The starting design is a nanobody whose three binding loops, CDR1, CDR2 and CDR3, rest against a helical face of a coiled coil domain-containing protein from Sulfurospirillum. All structures and outcomes here are computed, so every change in binding is a prediction and not a measurement.

Target: MSDKELYIQKIQSEINEWKAQIELFRAKASSATADAKISINNNIKAFEEKVEEGKAKLEELSKSTESTFDSMKKTFETKWEIIKTAIKDTTKKLNA

Starting nanobody: QVQLQESGGGLVQPGGSLRLSCTASESISSINIMGWYRQISGKERELVARILSSNDLTDYSDSVKGRFTITRDNTKNTVYLQMNSLKRGDTAVYYCNAKIYNSFGSENIWGQGTQVTVSS

Co-folded model of the target and the binder:
């Protein structure tokens, strides 16, 4: 398995874990009071939008060649850290 | 293919306790959600409790909140359901479930079930 393939698998696993978190946050919303439900659903939507951004960025990286992977990875990692930070912040709000 | 084995079911009096175990054939850190469902005779299978692999976020049905606790032990590839203050209405076959996400969707894997009977 190439370095590219291993890296893409690692990122995909992080995305899959976020998908699992969304499933449980939706259960939290379904059991919440009407007032709390609005806030929880807005944070879930924000979470989902960042997951979709991450998926799109990973798709771009997956199109790299052997000669372009390292440079495209550096660009990807800058955006990935922003996405991860946004998701971490949203997770704090959902767990509060 | 991940395989699940439940144990710990049995007969218990109302107010009693049981602990169910579910051991996976592969690392549970690769399974996104593990949990317990039950089928009460004459009813559809229903959620009891589930737990994320990464951060112990949990989800309980209303009927078991405060009485049941789900935990996981990654070193034993095992998920536990501690059932306290058991009621006759908790009598059911309890099934372990593992849910694995991939890029196309999700896959659910089920154990064979273990009988819990609450009777005096």
């Amino acid at each position: 398995m190439s370095d590219k393939e291993l890296y893409i698998q690692k990122i995909q696993s992080e995305i899959n874990e976020w998908k699992a978190q969304i499933e449980l946050f939706r259960a939290k919303a379904s059991s919440a009071t009407a007032d709390a439900k609005i806030s929880i659903n807005n944070n879930i939507k924000a979470f989902e939008e960042k997951v979709e951004e991450g998926k799109a960025k990973l798709e771009e990286l997956s199109k790299s060649t052997e000669s372009t992977f390292d440079s495209m990875k550096k660009t990807f990692e800058t955006k990935w850290e922003i996405i991860k930070t946004a998701i971490k912040d949203t997770t704090k709000k959902l767990n509060a | 293919q991940v395989q699940l084995q439940e144990s710990g079911g049995g007969l218990v009096q109302p107010g009693g306790s049981l602990r169910l175990s579910c051991t996976a054939s592969e690392s549970i850190s690769s399974i996104n959600i593990m949990g317990w469902y039950r089928q009460i005779s004459g009813k559809e299978r229903e959620l009891v409790a589930r737990i994320l692999s990464s951060n112990d976020l949990t989800d309980y049905s209303d009927s078991v909140k405060g009485r049941f606790t789900i935990t996981r032990d990654n070193t034993k590839n095992t998920v536990y359901l501690q059932m306290n203050s058991l009621k006759r209405g908790d009598t059911a076959v309890y099934y372990c479930n593992a849910k694995i996400y991939n890029s196309f969707g999700s896959e659910n894997i089920w154990g064979q079930g273990t009988q819990v009977t609450v009777s005096s």

Residues are numbered sequentially along each chain, without an antibody scheme. The binder's Ile33, Leu52 and Leu57 cover a nonpolar patch around the target's Ala20, Leu24 and Phe25. Its Arg50, Lys99 and Tyr101 converge on the target's Glu23. Each step alters the baseline, the best design so far.

## Step 1: Leu52

What happens with valine in place of Leu52, a CDR2 residue lying against the target's Ala20, Gln21 and Leu24?

Result: The variant is a poorer predicted binder. Valine keeps Ala20 and Leu24 but loses Gln21, which the binder's Asn55 now meets. The shorter side chain probably fills the space less well.

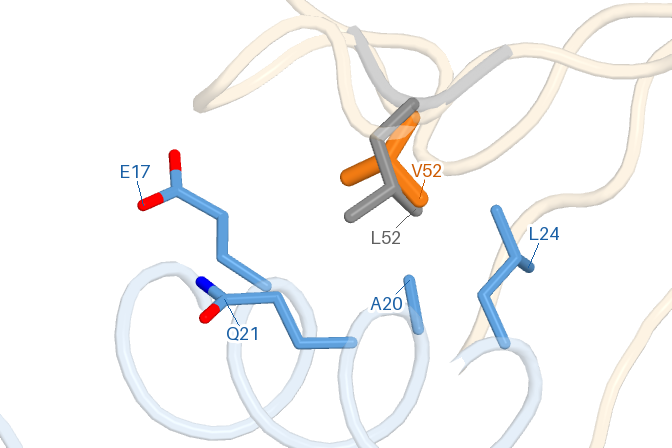
Valine in place of Leu52 near the target's Ala20, Gln21 and Leu24, with the old side chain gray, the new orange and target residues blue. Here and below, any dashes link polar atoms that lie close in one sampled model; the text follows the consensus of the predictions, so the two can differ.

## Step 2: Asn32

In CDR1, Asn32 only grazes the target's Asn16, Glu17 and Ala20. How does phenylalanine fare in its place?

Result: The swap is predicted to be strongly deleterious. No reliable pose emerges, so new contacts are unknown. The ring may be too bulky here.

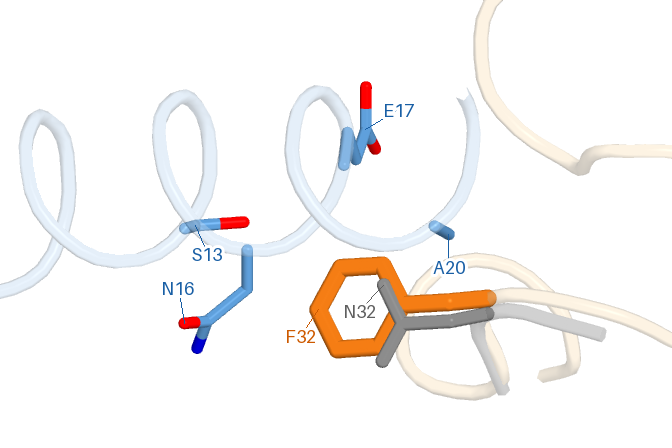
Phenylalanine in place of Asn32, with the target's Asn16, Glu17 and Ala20.

## Step 3: Ile33

What about valine in place of Ile33, which sits in CDR1 against the target's Ala20, Glu23 and Leu24?

Result: By the model, binding is far less likely, and the placement is uncertain. Valine is just one carbon smaller, suggesting that a close fit matters.

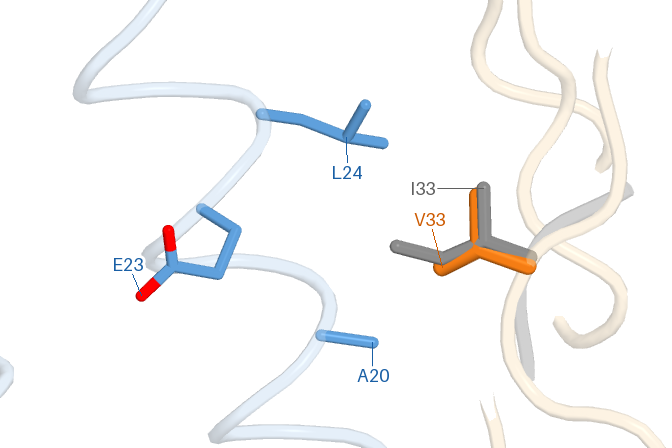
Valine in place of Ile33, with the target's Ala20, Glu23 and Leu24.

## Step 4: Arg50

Arg50 in CDR2 forms a salt bridge with the target's Glu23 and leans on Leu24. What does glycine do in its place?

Result: A much weaker binder is expected, with no dependable pose. Glycine offers neither charge nor packing surface, and both losses may count.

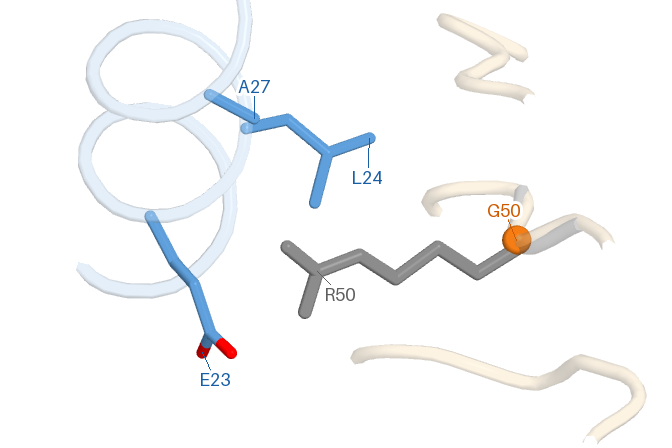
Glycine in place of Arg50, overlaid on the baseline pose with the target's Glu23, Leu24 and Ala27.

## Step 5: Asp59

What follows from phenylalanine in place of Asp59, a CDR2 residue touching the target's Leu24?

Result: The swap is predicted to be deleterious. The ring keeps Leu24 and also reaches the target's Ala27 and Lys28, so the contacts do not explain the decline.

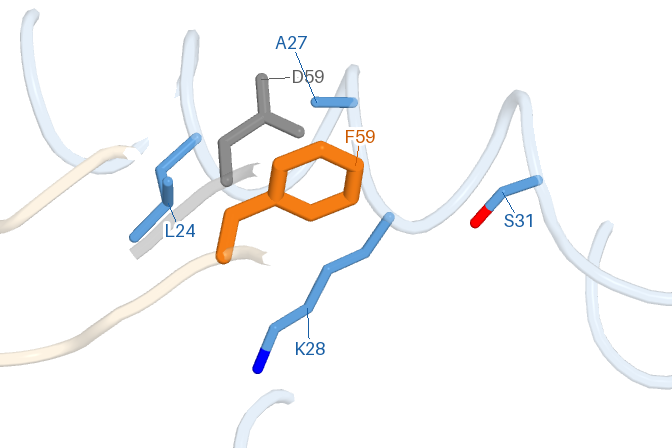
Phenylalanine in place of Asp59, with the target's Leu24, Ala27 and Lys28.

## Step 6: Asn32 and Ser103

Asn32 skims the target's Asn16, Glu17 and Ala20, while Ser103 in CDR3 skims Gln12, Asn16 and Lys19. What if glutamate replaces Asn32 and valine replaces Ser103?

Result: This is a far poorer predicted binder, lacking a trustworthy pose. Glutamate might repel the target's Glu17, but neither swap can be singled out.

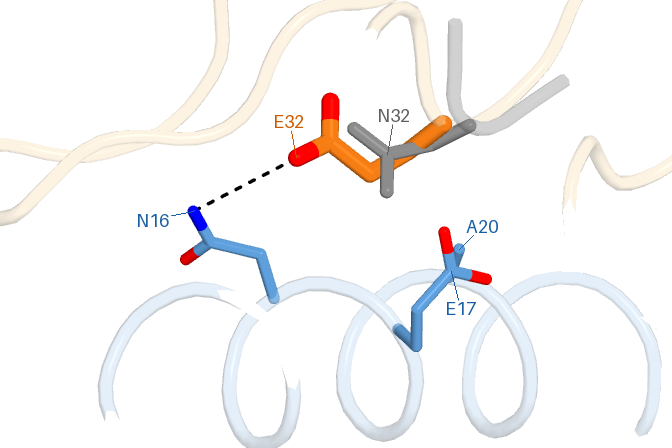
Glutamate in place of Asn32, with the target's Asn16, Glu17 and Ala20.

## Step 7: Leu52

How does glutamine do in place of Leu52, against the target's Ala20, Gln21 and Leu24?

Result: The design is much less likely to bind, by the model, and has no clear pose. A polar amide probably suits this largely nonpolar patch even less than the undersized valine.

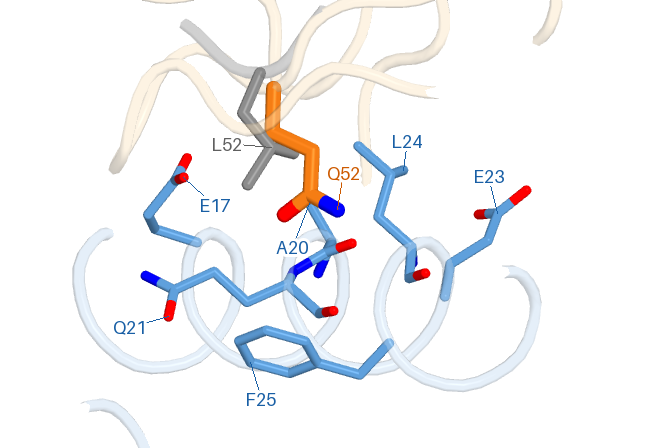
Glutamine in place of Leu52, overlaid on the baseline pose with the target's Ala20, Gln21 and Leu24.

## Step 8: Arg50

What comes of aspartate in place of Arg50, beside the target's Glu23 and Leu24?

Result: The predicted effect is severely deleterious, and the pose is unresolved. Aspartate cannot keep the salt bridge and may repel Glu23.

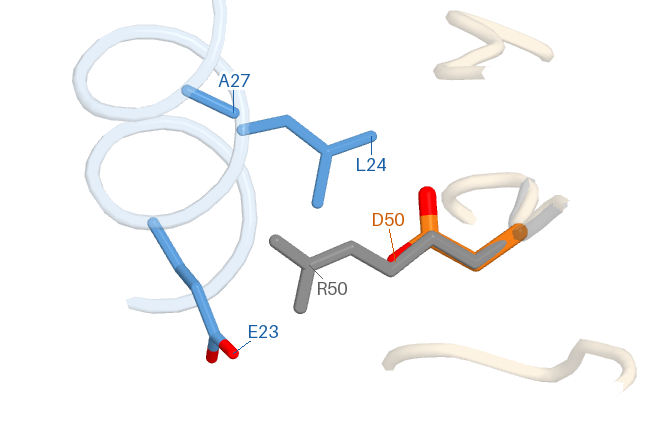
Aspartate in place of Arg50, overlaid on the baseline pose with the target's Glu23, Leu24 and Ala27.

## Step 9: Asn32 and Leu57

Asn32 brushes the target's Asn16, Glu17 and Ala20, and Leu57 in CDR2 covers Leu24 and Phe25. What about serine in place of Asn32 together with valine in place of Leu57?

Result: The pair is expected to give a far weaker binder, which the model cannot place reliably. Valine may fall short of Phe25, though either swap could be responsible.

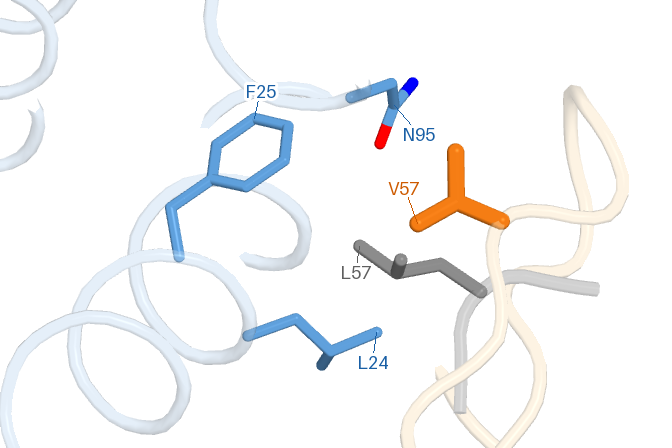
Valine in place of Leu57, with the target's Leu24 and Phe25.

## Step 10: Arg50

How does valine fare in place of Arg50, the neighbor of the target's Glu23 and Leu24?

Result: It is a much poorer predicted binder, with no settled pose. A short nonpolar group apparently cannot replace arginine's reach and charge.

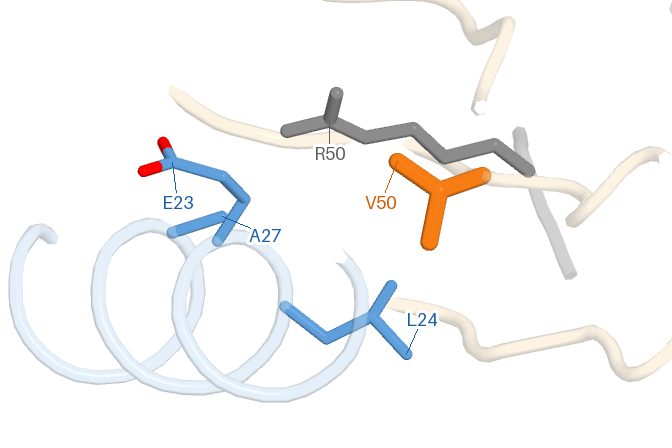
Valine in place of Arg50, with the target's Glu23, Leu24 and Ala27.

## Step 11: Lys99

Lys99 in CDR3 also forms a salt bridge with the target's Glu23. What happens with asparagine in its place?

Result: The model finds binding far less likely and gives no firm pose. Short, neutral asparagine presumably loses the pairing with Glu23.

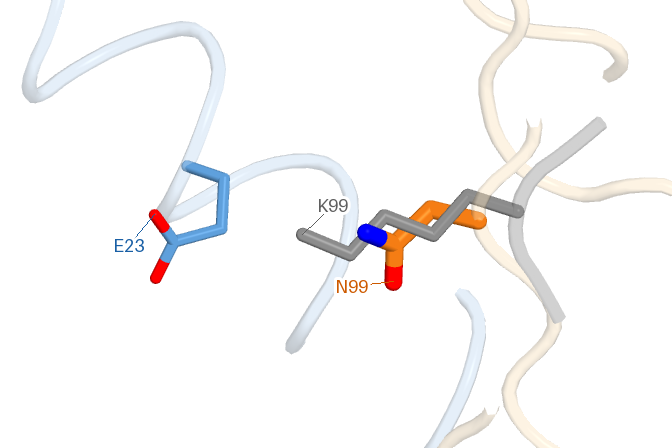
Asparagine in place of Lys99, with the target's Glu23.

## Step 12: Asp59

What does leucine do in place of Asp59, next to the target's Leu24?

Result: The swap is predicted to be highly deleterious, leaving the pose in doubt. As with phenylalanine, a nonpolar neighbor for Leu24 does not help, perhaps because aspartate's charge has a role.

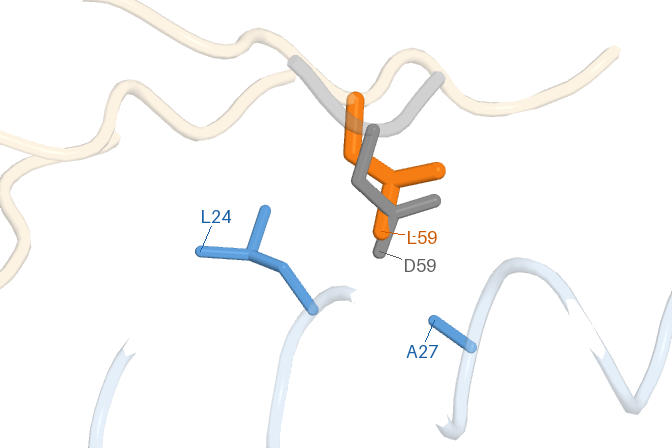
Leucine in place of Asp59, with the target's Leu24 and Ala27.

## Step 13: Ser54

Ser54 in CDR2 touches and hydrogen-bonds to the target's Glu17. How does arginine fare in its place?

Result: The swap is predicted to be beneficial and enters the baseline. Arginine still lies against Glu17, but its hydrogen bond goes to the target's Ser13. Longer reach and a positive charge near Glu17 may help, although no salt bridge appears.

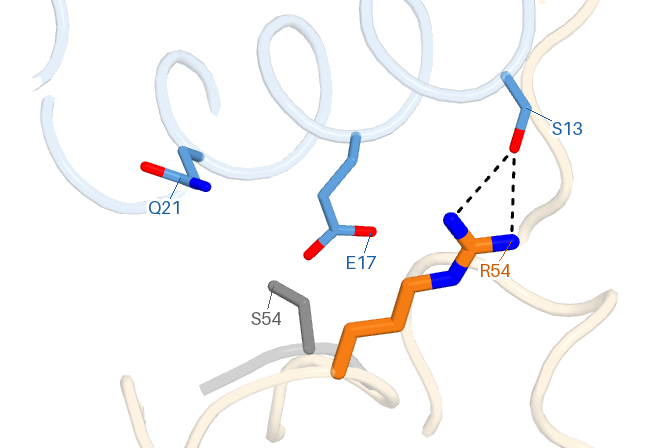
Arginine in place of Ser54, with the target's Ser13, Glu17 and Gln21.

## Step 14: Asp59

What about glutamine in place of Asp59, which rests on the target's Leu24?

Result: A weaker binder is expected. Glutamine touches the target's Ala27 instead, and the binder's Arg50 also loses Leu24. Aspartate may help position Arg50, which would fit all three substitutions tried here.

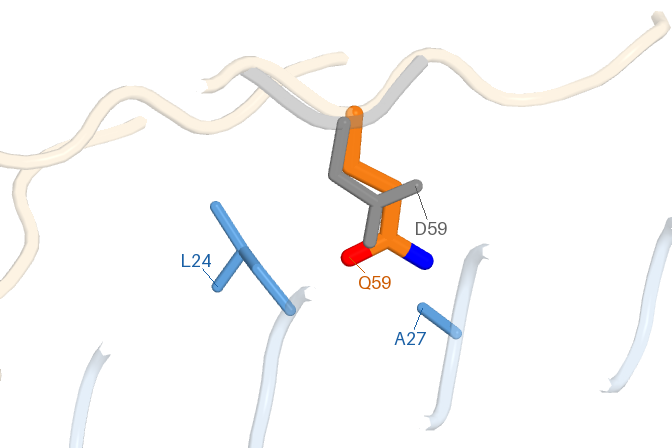
Glutamine in place of Asp59, with the target's Leu24 and Ala27.

## Step 15: Arg50 and Lys99

Both residues pair with the target's Glu23, and Arg50 also meets Leu24. What follows from lysine in place of Arg50 and proline in place of Lys99?

Result: The variant is a far poorer predicted binder, without a credible pose. Proline removes a charge and constrains the backbone, but this step cannot separate the two swaps.

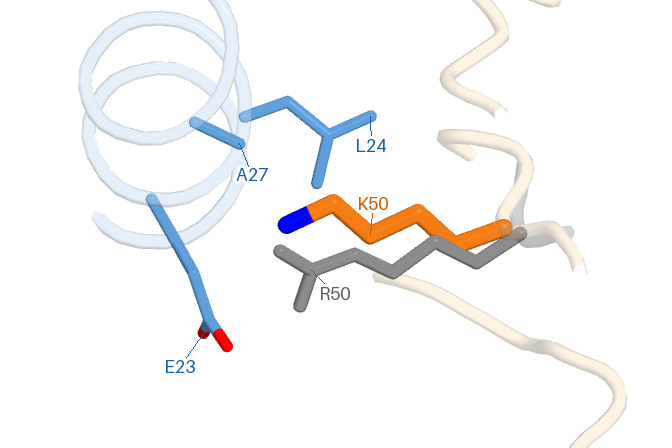
Lysine in place of Arg50, overlaid on the baseline pose with the target's Glu23, Leu24 and Ala27.

## Step 16: Asn102

Asn102 in CDR3 makes a backbone hydrogen bond to the target's Lys19. What does arginine do in its place?

Result: Binding is more likely, by the model, and the baseline takes on this swap too. The bond persists, and the binder's Ser103 gains a backbone hydrogen bond to Lys19. The benefit may therefore come from a better seated loop.

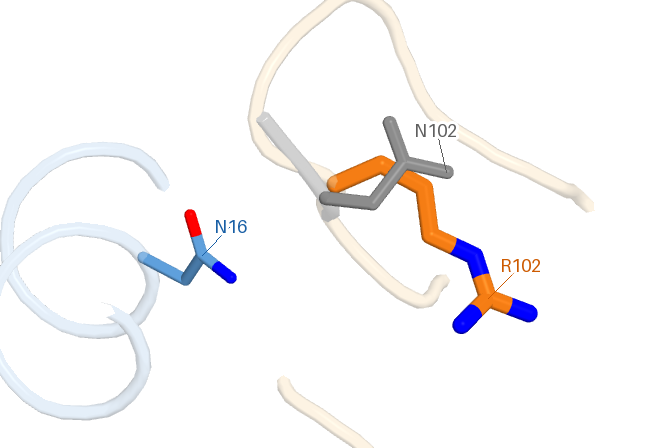
Arginine in place of Asn102, with the target's Asn16.

## Step 17: Arg50

What happens with lysine alone in place of Arg50, against the target's Glu23 and Leu24?

Result: It is expected to be a much weaker binder, and its pose is unreliable. Since the charge is retained, arginine's length and broad hydrogen-bonding tip probably matter too.

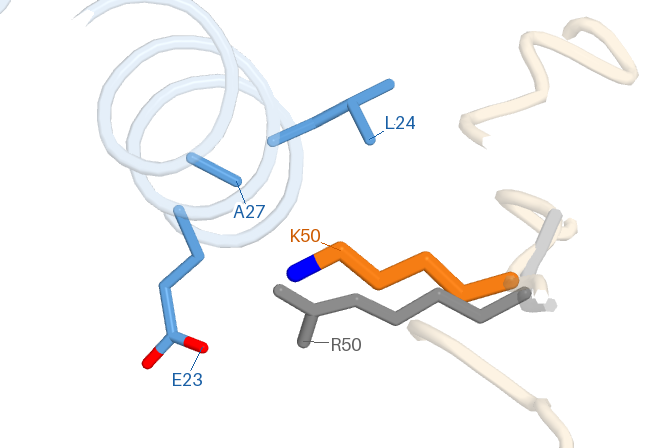
Lysine in place of Arg50, with the target's Glu23, Leu24 and Ala27.

## Step 18: Ile31 and Asn55

Ile31 in CDR1 has no lasting target contact, and Asn55 in CDR2 just grazes the target's Glu17 and Gln21. What about threonine in place of Ile31 with serine in place of Asn55?

Result: This is a better predicted binder, and both swaps are kept. Neither new residue steadily touches the target, so the contacts leave the gain unexplained, and neither can be credited alone.

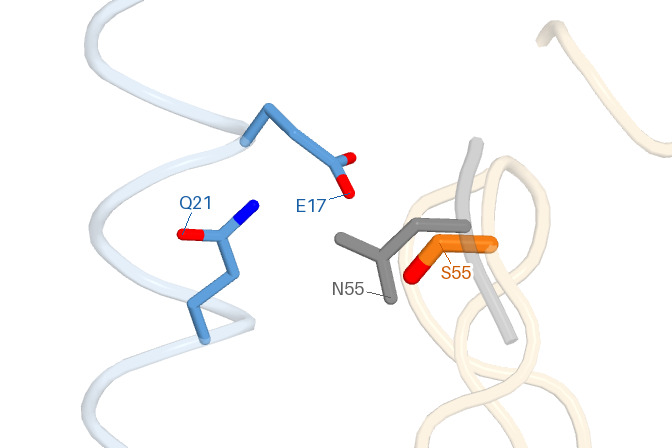
Serine in place of Asn55, with the target's Glu17 and Gln21.

## What the target asks of a binder

The best design overall carries Thr31, Arg54, Ser55 and Arg102, and is a far better predicted binder than the start. In its confidently modelled interface, the binder's Asn32 also hydrogen-bonds to the target's Glu17, and its Ser103 to Gln12.

Final nanobody: QVQLQESGGGLVQPGGSLRLSCTASESISSTNIMGWYRQISGKERELVARILSRSDLTDYSDSVKGRFTITRDNTKNTVYLQMNSLKRGDTAVYYCNAKIYRSFGSENIWGQGTQVTVSS

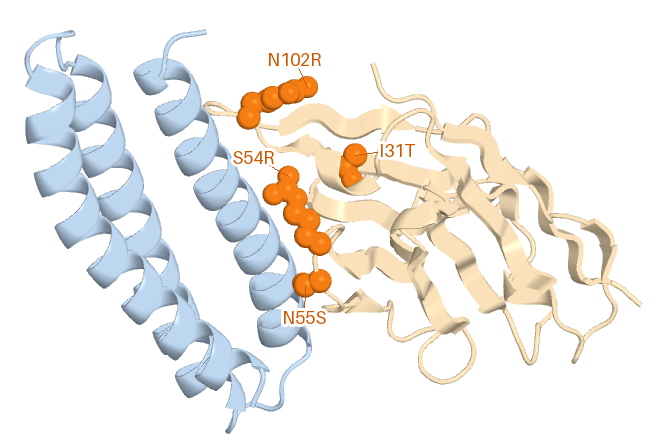
The final complex, with the target pale blue, the binder pale orange and side chains that differ from the start as orange spheres.

The predictions favor a close nonpolar fit around the target's Ala20 and Leu24, supplied by the binder's Ile33 and Leu52, and probably Leu57, which was changed only in a pair. Against the target's Glu23 they favor the binder's Arg50 and Lys99, with Asp59 retained nearby. The binder's Tyr101 also hydrogen-bonds to Glu23 but is untested.

The predicted gains lie around this core, with arginine at binder positions 54 and 102 and the pairing of Thr31 with Ser55. The predictions argue against shortening the core's nonpolar side chains, making position 52 polar, putting a bulky ring at 32, removing the charge at 99, or replacing Arg50, even with lysine.